# Side-chain substitutions in a minibinder against a GNAT acetyltransferase

The target is a GNAT family acetyltransferase from Gammaproteobacteria.

Target sequence: MLIRTGSWSDLEPYCRTVRLSVFVEEQGIPQQLELDKQDNHFLHVVIFNGDNTPIATARLADNGQFGRMAVLKSYRTQGLGNQLLKQITKQARLQGLQQLTCHAQQSAVGFYKKNGFHITGKPFQEARFTHIKMLKSLT

Starting binder sequence: PPAYPDGYGANSIPGENMSPEEFERALLEWFRDLVRKYPEAESRRRVEIFARSNEFSDEELQEMLRRLDEVRRQ

The predicted pose of the binder on its target:
């Protein structure tokens, strides 16, 4: 497996392939809502399989918030979510960030807790969705 | 039981970084696309998948279905 990090201009087709498969096709998110026109402001991470096919992705903002974390269905349970978080953490430390944050659906809280995140604050609504803010200190 | 044991996709927030007005327009555009492309049962099924996958409440889902029905009647 190969891991690449880079800008949207470098990685867009690979990020889009994974995100469309997971968020749009599997989860039913309208493409109009999945693409928020902010991807140019993020650092992107993509994992490729041995055939140079993109199979997992995530993005990281300058303030340490990450999201759009996705793993193709056939590659789940192989630790790729943990590998994405490892790379996101590495990049955050290289940028001098003191913490990582994300907005998690309740079903994902367990995964983030296993990876050293904890709940911070009350559940909140954003764009009509209930979310839980989670945080991991990098110091 | 959680559908995403690896946490993938679970922190995709539909409409993140949109104003309420932008989100509303995107949602209505999607409903119009669904009505154009699919019969009623399939359009409703797709809205249900979206709502369940993104942890909308039952009340929120019913509101979305009501609005989908309104778009279909226009």
């Amino acid at each position: 497996m190969l891991i690449r990090t880079g800008s949207w201009s470098d990685l867009e087709p690979y990020c889009r392939t994974v995100r469309l498969s997971v968020f749009v096709e599997e989860q039913g998110i309208p493409q109009q809502l999945e693409l928020d026109k902010q991807d140019n402001h993020f650092l992107h991470v993509v994992i490729f399989n041995g055939d140079n096919t993109p199979i997992a992705t995530a993005r990281l903002a300058d303030n340490g918030q990450f999201g759009r974390m996705a793993v193709l269905k056939s590659y789940r349970t192989q630790g790729l979510g943990n590998q994405l978080l490892k790379q996101i953490t590495k990049q955050a430390r290289l940028q001098g960030l003191q913490q990582l944050t994300c907005h998690a659906q309740q079903s994902a809280v367990g995964f983030y807790k296993k990876n050293g995140f904890h709940i911070t604050g009350k559940p909140f609504q954003e764009a009509r969705f209930t979310h839980i803010k989670m945080l991991k200190s990098l110091t | 039981p959680p559908a995403y044991p690896d946490g993938y996709g679970a922190n995709s927030i539909p409409g993140e970084n949109m104003s309420p007005e932008e989100f509303e327009r995107a949602l209505l555009e999607w409903f119009r696309d669904l009505v154009r492309k699919y019969p009623e049962a399939e359009s409703r099924r797709r809205v249900e998948i979206f709502a369940r996958s993104n942890e909308f409440s039952d009340e929120e889902l019913q509101e979305m279905l009501r609005r989908l029905d309104e778009v279909r009647r226009q």

However plausible they seem, all structures and binding effects described here are computed rather than measured.

## The binder's long loop and its partners

Trial 1 combines P14G and E55G, and is predicted to impair binding. In the starting binder, Pro14 rests against the target's Ile29, Leu33 and Phe129, while Glu55 hydrogen-bonds to the target's Ser107 and the backbone of Gln106. Glycine removes both side chains and loosens the backbone, so either substitution could be responsible. The variant cannot be placed reliably on the target, and the starting binder remains the parent sequence, the best so far and the basis for the next trial.

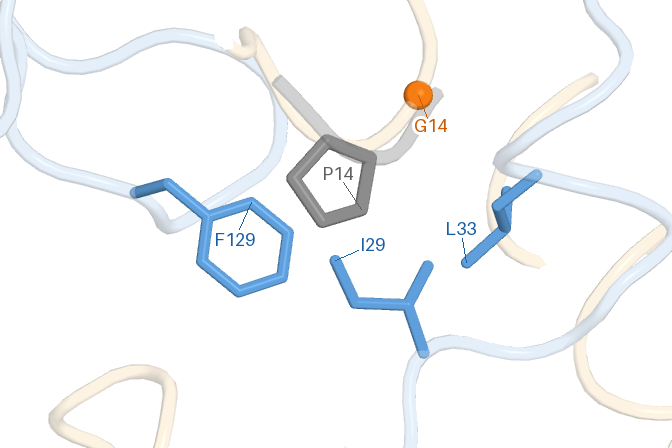
P14G is shown with the old side chain in gray, the new residue in orange, and target residues Ile29, Leu33 and Phe129 in blue. In every panel, a dashed line is a polar contact in that particular model; the text goes by what most predictions agree on, which may be fewer bonds.

With M18E and S53D in trial 2, computed binding goes down sharply. The parent's Met18 lies against target Leu33, and its Ser53 hydrogen-bonds to the backbone of target Gln27. No dependable pose emerges, but a negative charge would plausibly be costly beside either a hydrophobic leucine or a backbone carbonyl. Neither substitution is kept.

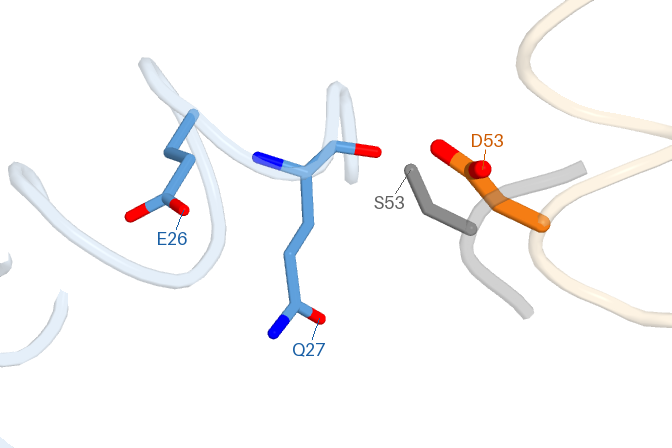
S53D is shown near target Glu26 and Gln27, with the variant laid onto the parent's pose.

Trial 3, D6L with L27R, is strongly disfavored by the calculation and is dropped. Leucine cannot make the hydrogen bond from binder Asp6 to the backbone of target Thr77. In helix 1, Leu27 only grazes target Leu33, so arginine might disturb the binder's own packing. Without a trustworthy pose, both explanations are conjecture.

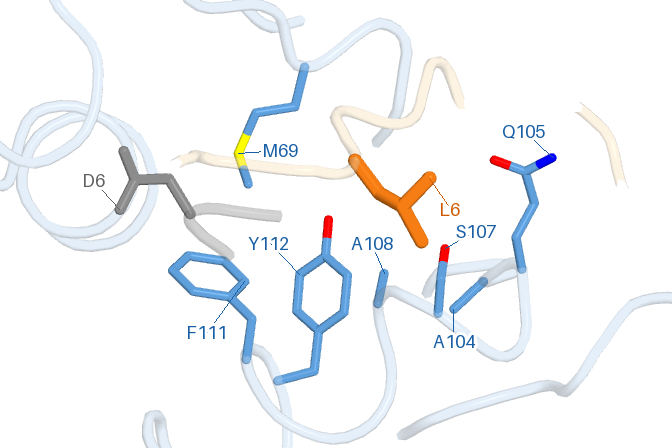
D6L, superimposed on the parent's pose, appears with target residues including Met69, Gln105, Phe111 and Tyr112.

## The faces of helices 1 and 2

In trial 4, E29Y leaves predicted binding about the same. Tyrosine settles against target Gln32, which the glutamate scarcely reached, but binder Asp33 loses its hydrogen bond to that same residue. Gains and losses may cancel, and the parent sequence stays.

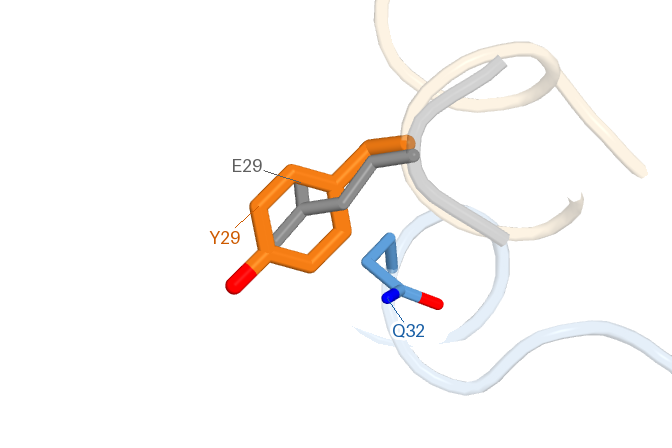
E29Y is shown beside target Gln32.

Y8T and W30Q make the trial 5 variant much less likely to bind, by the model. In the parent, loop residue Tyr8 leans on target Arg76, and Trp30 of helix 1 covers target Pro30. Smaller polar side chains probably cannot replace these broad aromatic surfaces, although the two effects are not separated. The variant has no reliable pose and is set aside.

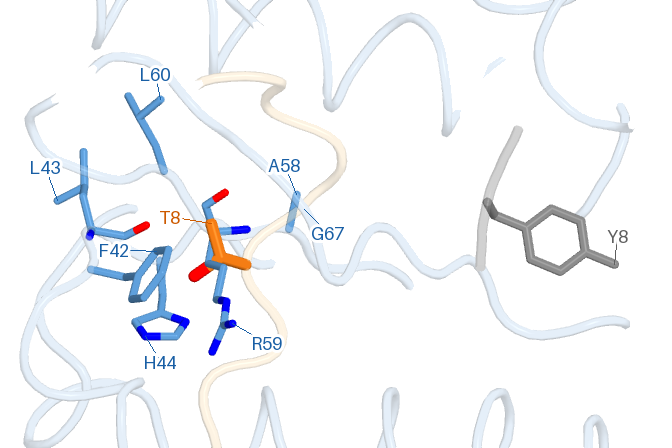
Y8T, overlaid on the parent's pose, is drawn with target residues including Phe42, His44, Arg59 and Leu60.

Trial 6 pairs F50V with E55Q, and computed binding goes down. The parent's Phe50, on helix 2, fits against target Gly28, Ile29, Pro30, Leu33 and Phe129. Valine is shorter and less suited to a helix, while glutamine removes the binder's charge near target Ser107. Either could matter, but the new contacts are uncertain, and the pair is discarded.

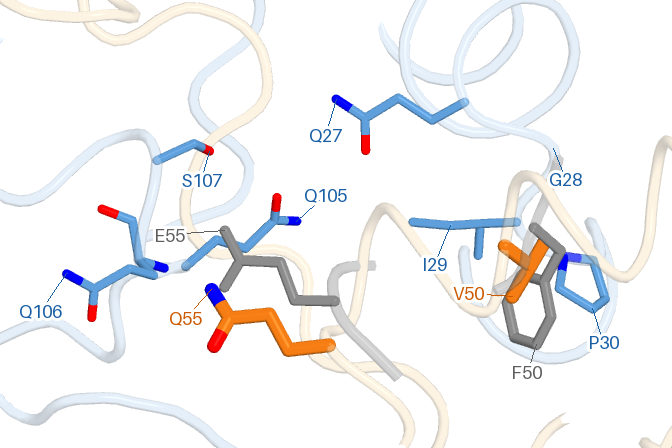
F50V and E55Q are shown with target residues Gln27 to Pro30 and Gln105 to Ser107.

F56E, in trial 7, is neither favored nor disfavored by the calculation. The loop residue Phe56 lies against target Arg128 and Phe129. Glutamate keeps contact with Phe129 and forms a salt bridge with Arg128, apparently an even trade of aromatic surface for charge pairing. The parent keeps phenylalanine.

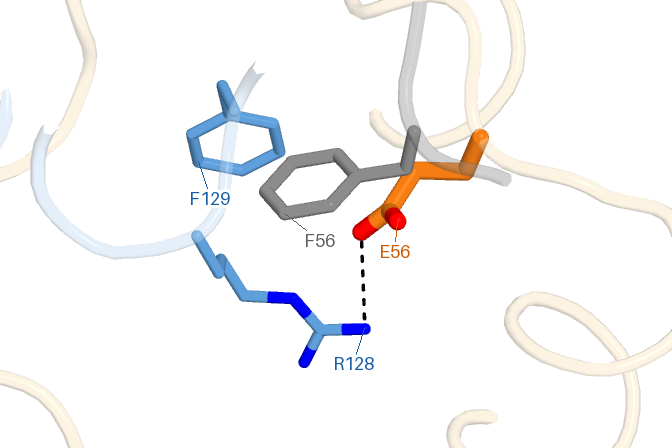
F56E appears alongside target Arg128 and Phe129.

Trial 8 introduces F23M and F50L, with little change in computed binding. Binder Met23 still meets target Leu33 and Ala127 but loses Phe129. Binder Leu50 retains the patch from target Gly28 to Pro30, along with Phe129, and loses Leu33. Neither position seems to require a ring when a sizeable hydrophobic side chain takes its place. The parent sequence is unchanged.

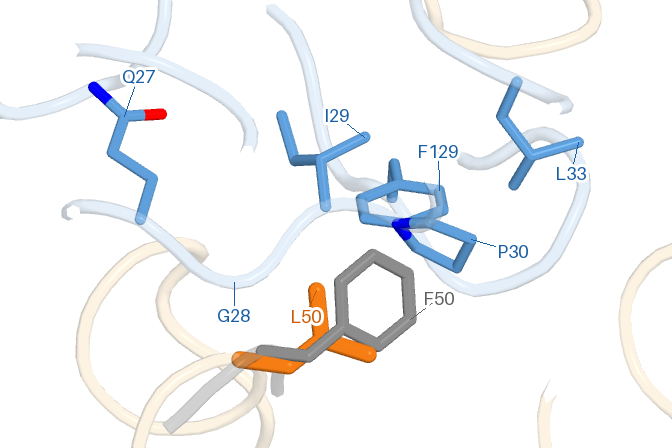
F50L is shown among target Gln27 to Pro30, Leu33 and Phe129.

## From the long loop into helix 1

For D6G in trial 9, predicted binding holds steady. The hydrogen bond to target Thr77 disappears, and glycine instead brushes target Ser107, Ala108 and Phe111. That bond therefore looks dispensable, and its loss alone is unlikely to explain trial 3. The substitution is not carried forward.

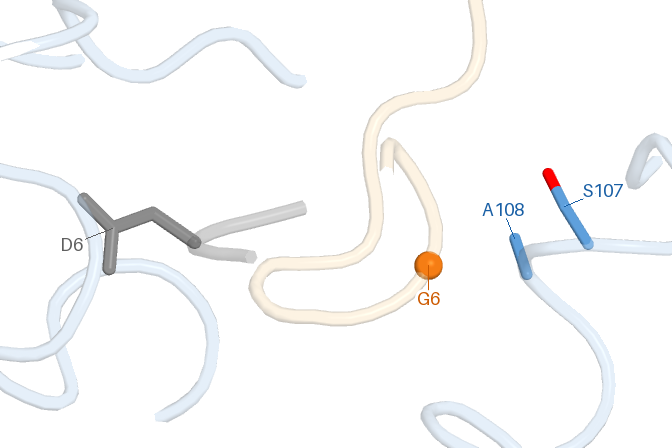
D6G is drawn near target Ser107 and Ala108, with the old binder laid onto the new pose.

Trial 10 makes the single substitution E16T, which is predicted to impair binding. Binder Glu16 hydrogen-bonds to target Gln65 and forms a salt bridge with target Arg68. The variant's placement is uncertain, but threonine is neutral and probably too short to serve these partners as well. Glu16 stays.

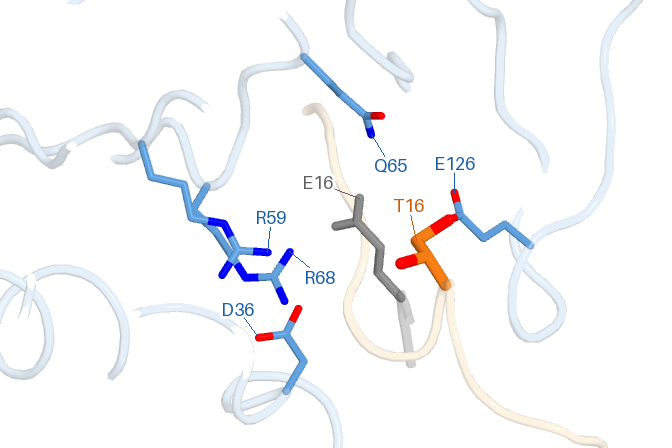
E16T is shown with target Asp36, Arg59, Gln65, Arg68 and Glu126.

With F23A in trial 11, the binder is about as likely to bind as its parent, by the model. Alanine keeps only faint contact with target Leu33 and Ala127 and loses Phe129. A new salt bridge from binder Glu24 to target Arg128 may compensate, or the ring may simply contribute little. The parent is retained.

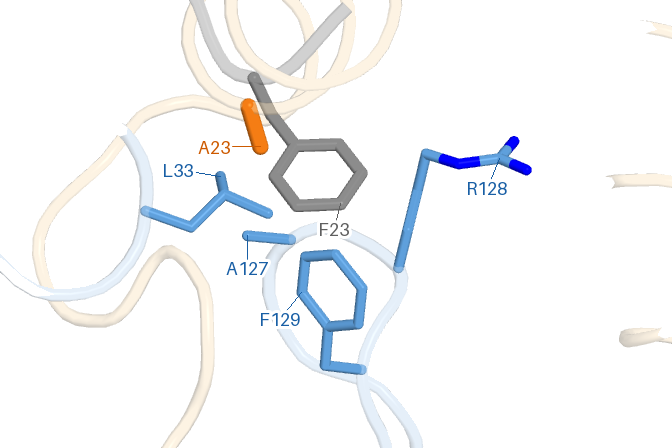
F23A appears with target Leu33, Ala127, Arg128 and Phe129.

## Around the target's Gln27 and Arg128

Trial 12 tests N54Q, and computed binding goes up sharply. In helix 2, Asn54 touches target Ile29 and hydrogen-bonds through its backbone to target Gln105. Glutamine gives up that bond but keeps Ile29, reaches target Phe129 and hydrogen-bonds to target Gln27. The extra methylene probably brings the amide within reach of a partner while adding nonpolar contact. This variant becomes the parent sequence.

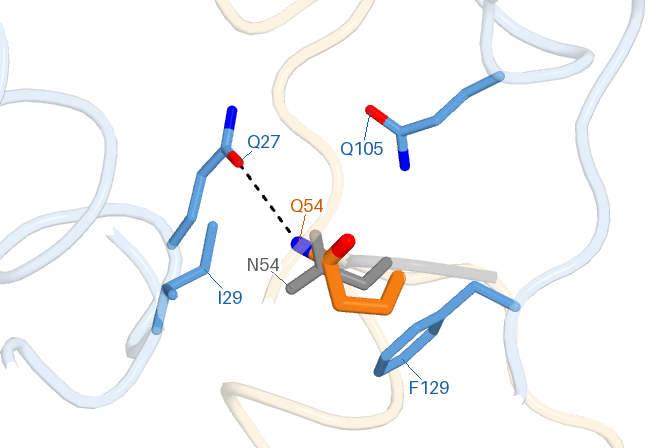
N54Q is shown among target Gln27, Ile29, Gln105 and Phe129.

I49K and E60Y, combined in trial 13, are favored by the calculation. Binder Ile49 only skims target Glu26, Gln27 and Gly28, whereas lysine lies along them and hydrogen-bonds to the backbone of target Glu25. On helix 3, Tyr60 rests against target Arg128, which Glu60 hardly touched. Both side chains make fuller contact, so the gain cannot be assigned to either. Both join the parent sequence.

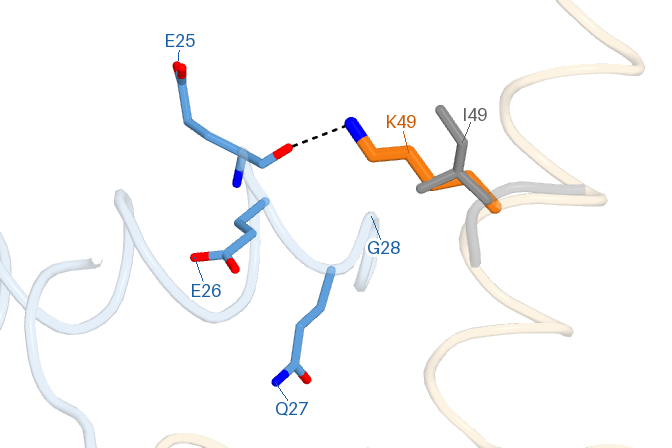
I49K is drawn beside target Glu25, Glu26, Gln27 and Gly28.

Trial 14 brings in P2Y and F23Y and is predicted to improve binding. Pro2 had slight contact with target Ser107, and Tyr2 has no lasting partner. Tyr23 keeps target Leu33 and Arg128 but releases Phe129. Meanwhile, the backbones of binder Gly15 and Met18 gain hydrogen bonds to target Arg128, and that of Gln54 gains one to target Thr130. The benefit may thus be indirect, and neither tyrosine is tested alone. Both are carried forward.

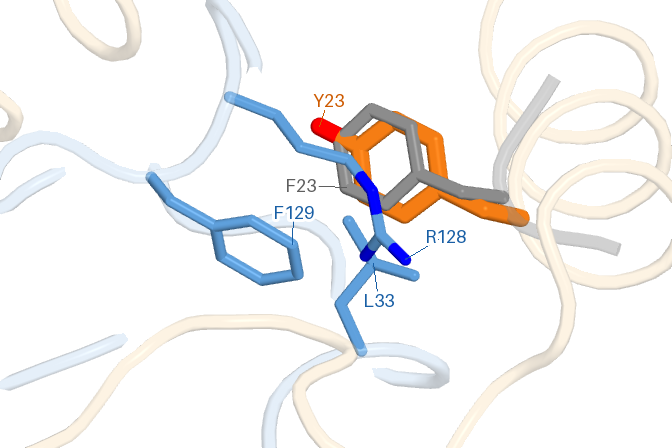
F23Y is shown with target Leu33, Arg128 and Phe129.

## The binder's N-terminal stretch and helix 2

In trial 15, P1N makes no appreciable difference to computed binding. Neither residue holds a steady contact with the target, as is common at a chain end. Some contacts shift elsewhere, with no evident link to this position, and the parent keeps Pro1.

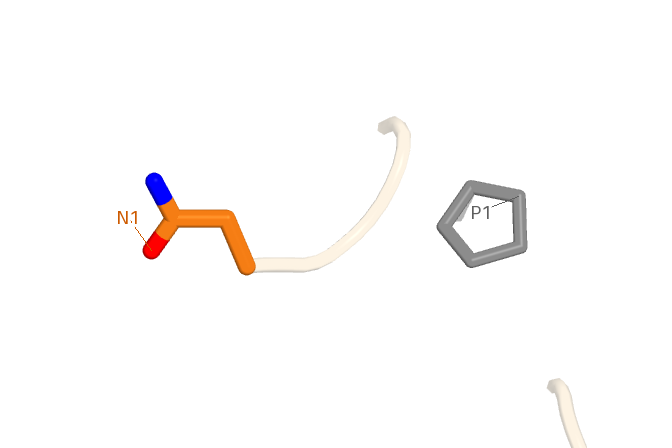
P1N is shown with the old binder laid onto the new pose and no target residue close enough to draw.

The calculation is essentially indifferent to G7S with I13L in trial 16. Binder position 7 remains in light contact with target Phe111. Leu13 meets the same target residues as Ile13, namely His103, Phe124, Phe129 and His131, suggesting that this ring-lined site accepts either aliphatic shape. Neither substitution is adopted.

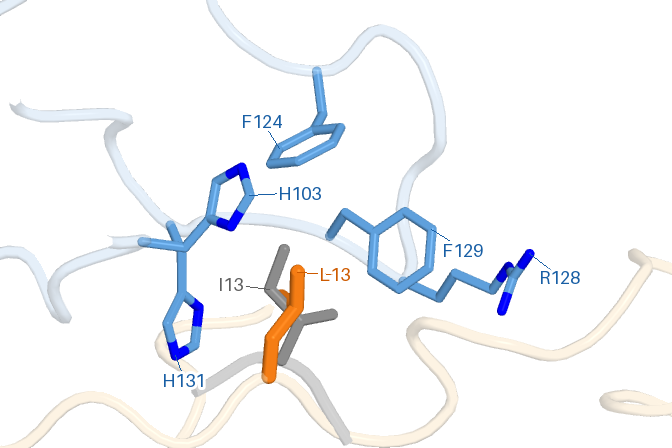
I13L appears among target His103, Phe124, Arg128, Phe129 and His131.

Trial 17, F50H with E55N, yields a variant far less likely to bind, by the model. His50 still meets target Ile29 and Pro30 but loses Gly28, and Asn55 gives up Glu55's light contacts with target Gln105 to Ser107. The binder's backbone hydrogen bonds to target Arg128 also vanish. A polar ring may suit the nonpolar patch poorly, though the shorter, neutral residue at 55 could equally be responsible. The parent sequence stands.

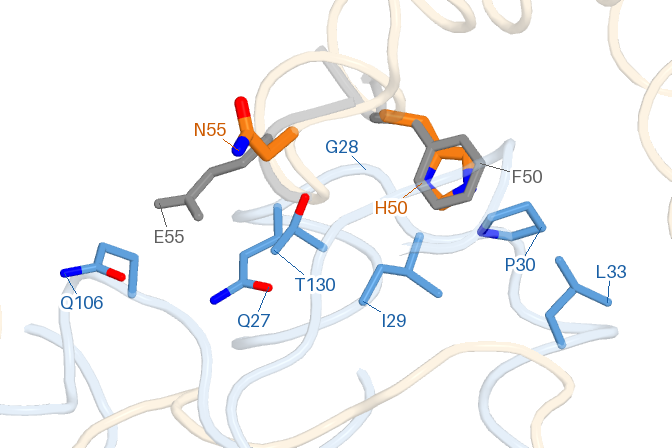
F50H and E55N are shown with target Gln27 to Pro30, Leu33, Gln106 and Thr130.

Trial 18 applies D6G to the current parent, and predicted binding is again about level. Asp6 now only grazes target Thr77, Gly81 and Phe111, and glycine makes similarly slight contact with target Val22 and Arg76. The side chain seems to add little in either background, and the substitution is not kept.

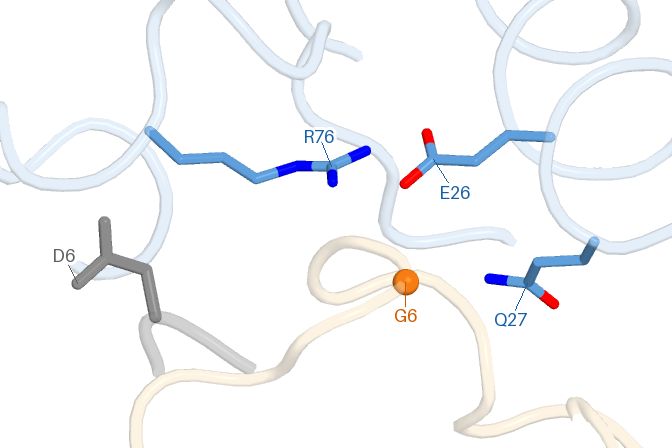
D6G is drawn with target Glu26, Gln27 and Arg76, the old binder superimposed on the new pose.

## The interface as a whole

The best design overall comes from trial 14. It carries P2Y, F23Y, I49K, N54Q and E60Y, and the calculation strongly favors it over the start, with a confidently predicted interface.

Final binder sequence: PYAYPDGYGANSIPGENMSPEEYERALLEWFRDLVRKYPEAESRRRVEKFARSQEFSDEYLQEMLRRLDEVRRQ

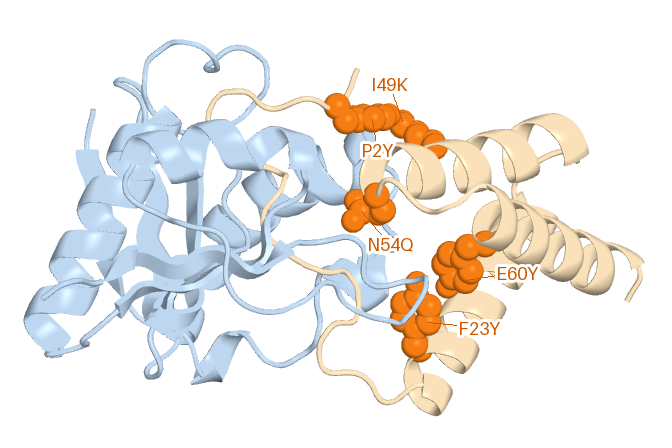
The whole final complex shows the target in pale blue and the binder in pale orange, with side chains that differ from the start as orange spheres.

The predictions favor a binder that engages this target with both its long loop and helix 2. In the loop, Gly9, Ala10 and Asn11 hydrogen-bond to the target's backbone. Position 13 accepts isoleucine or leucine, and position 16 prefers a long, acidic glutamate over threonine.

On helix 2, the clearest preference is glutamine at 54, reaching target Gln27 and Ile29. A large hydrophobic residue at 50, phenylalanine or leucine, suits the target's Gly28 to Pro30. Binder Lys49 with Tyr60, and Tyr2 with Tyr23, are supported only as pairs. Positions 1, 29 and 56 tolerate the substitutions tried, position 6 tolerates glycine, and position 23 tolerates smaller hydrophobic residues.

The remaining cautions all come from paired substitutions. The predictions favor keeping the binder's aromatic Tyr8 and Trp30, its rigid Pro14 and its acidic Glu55, while avoiding new charges at 18, 27 and 53 and small or polar side chains at 50.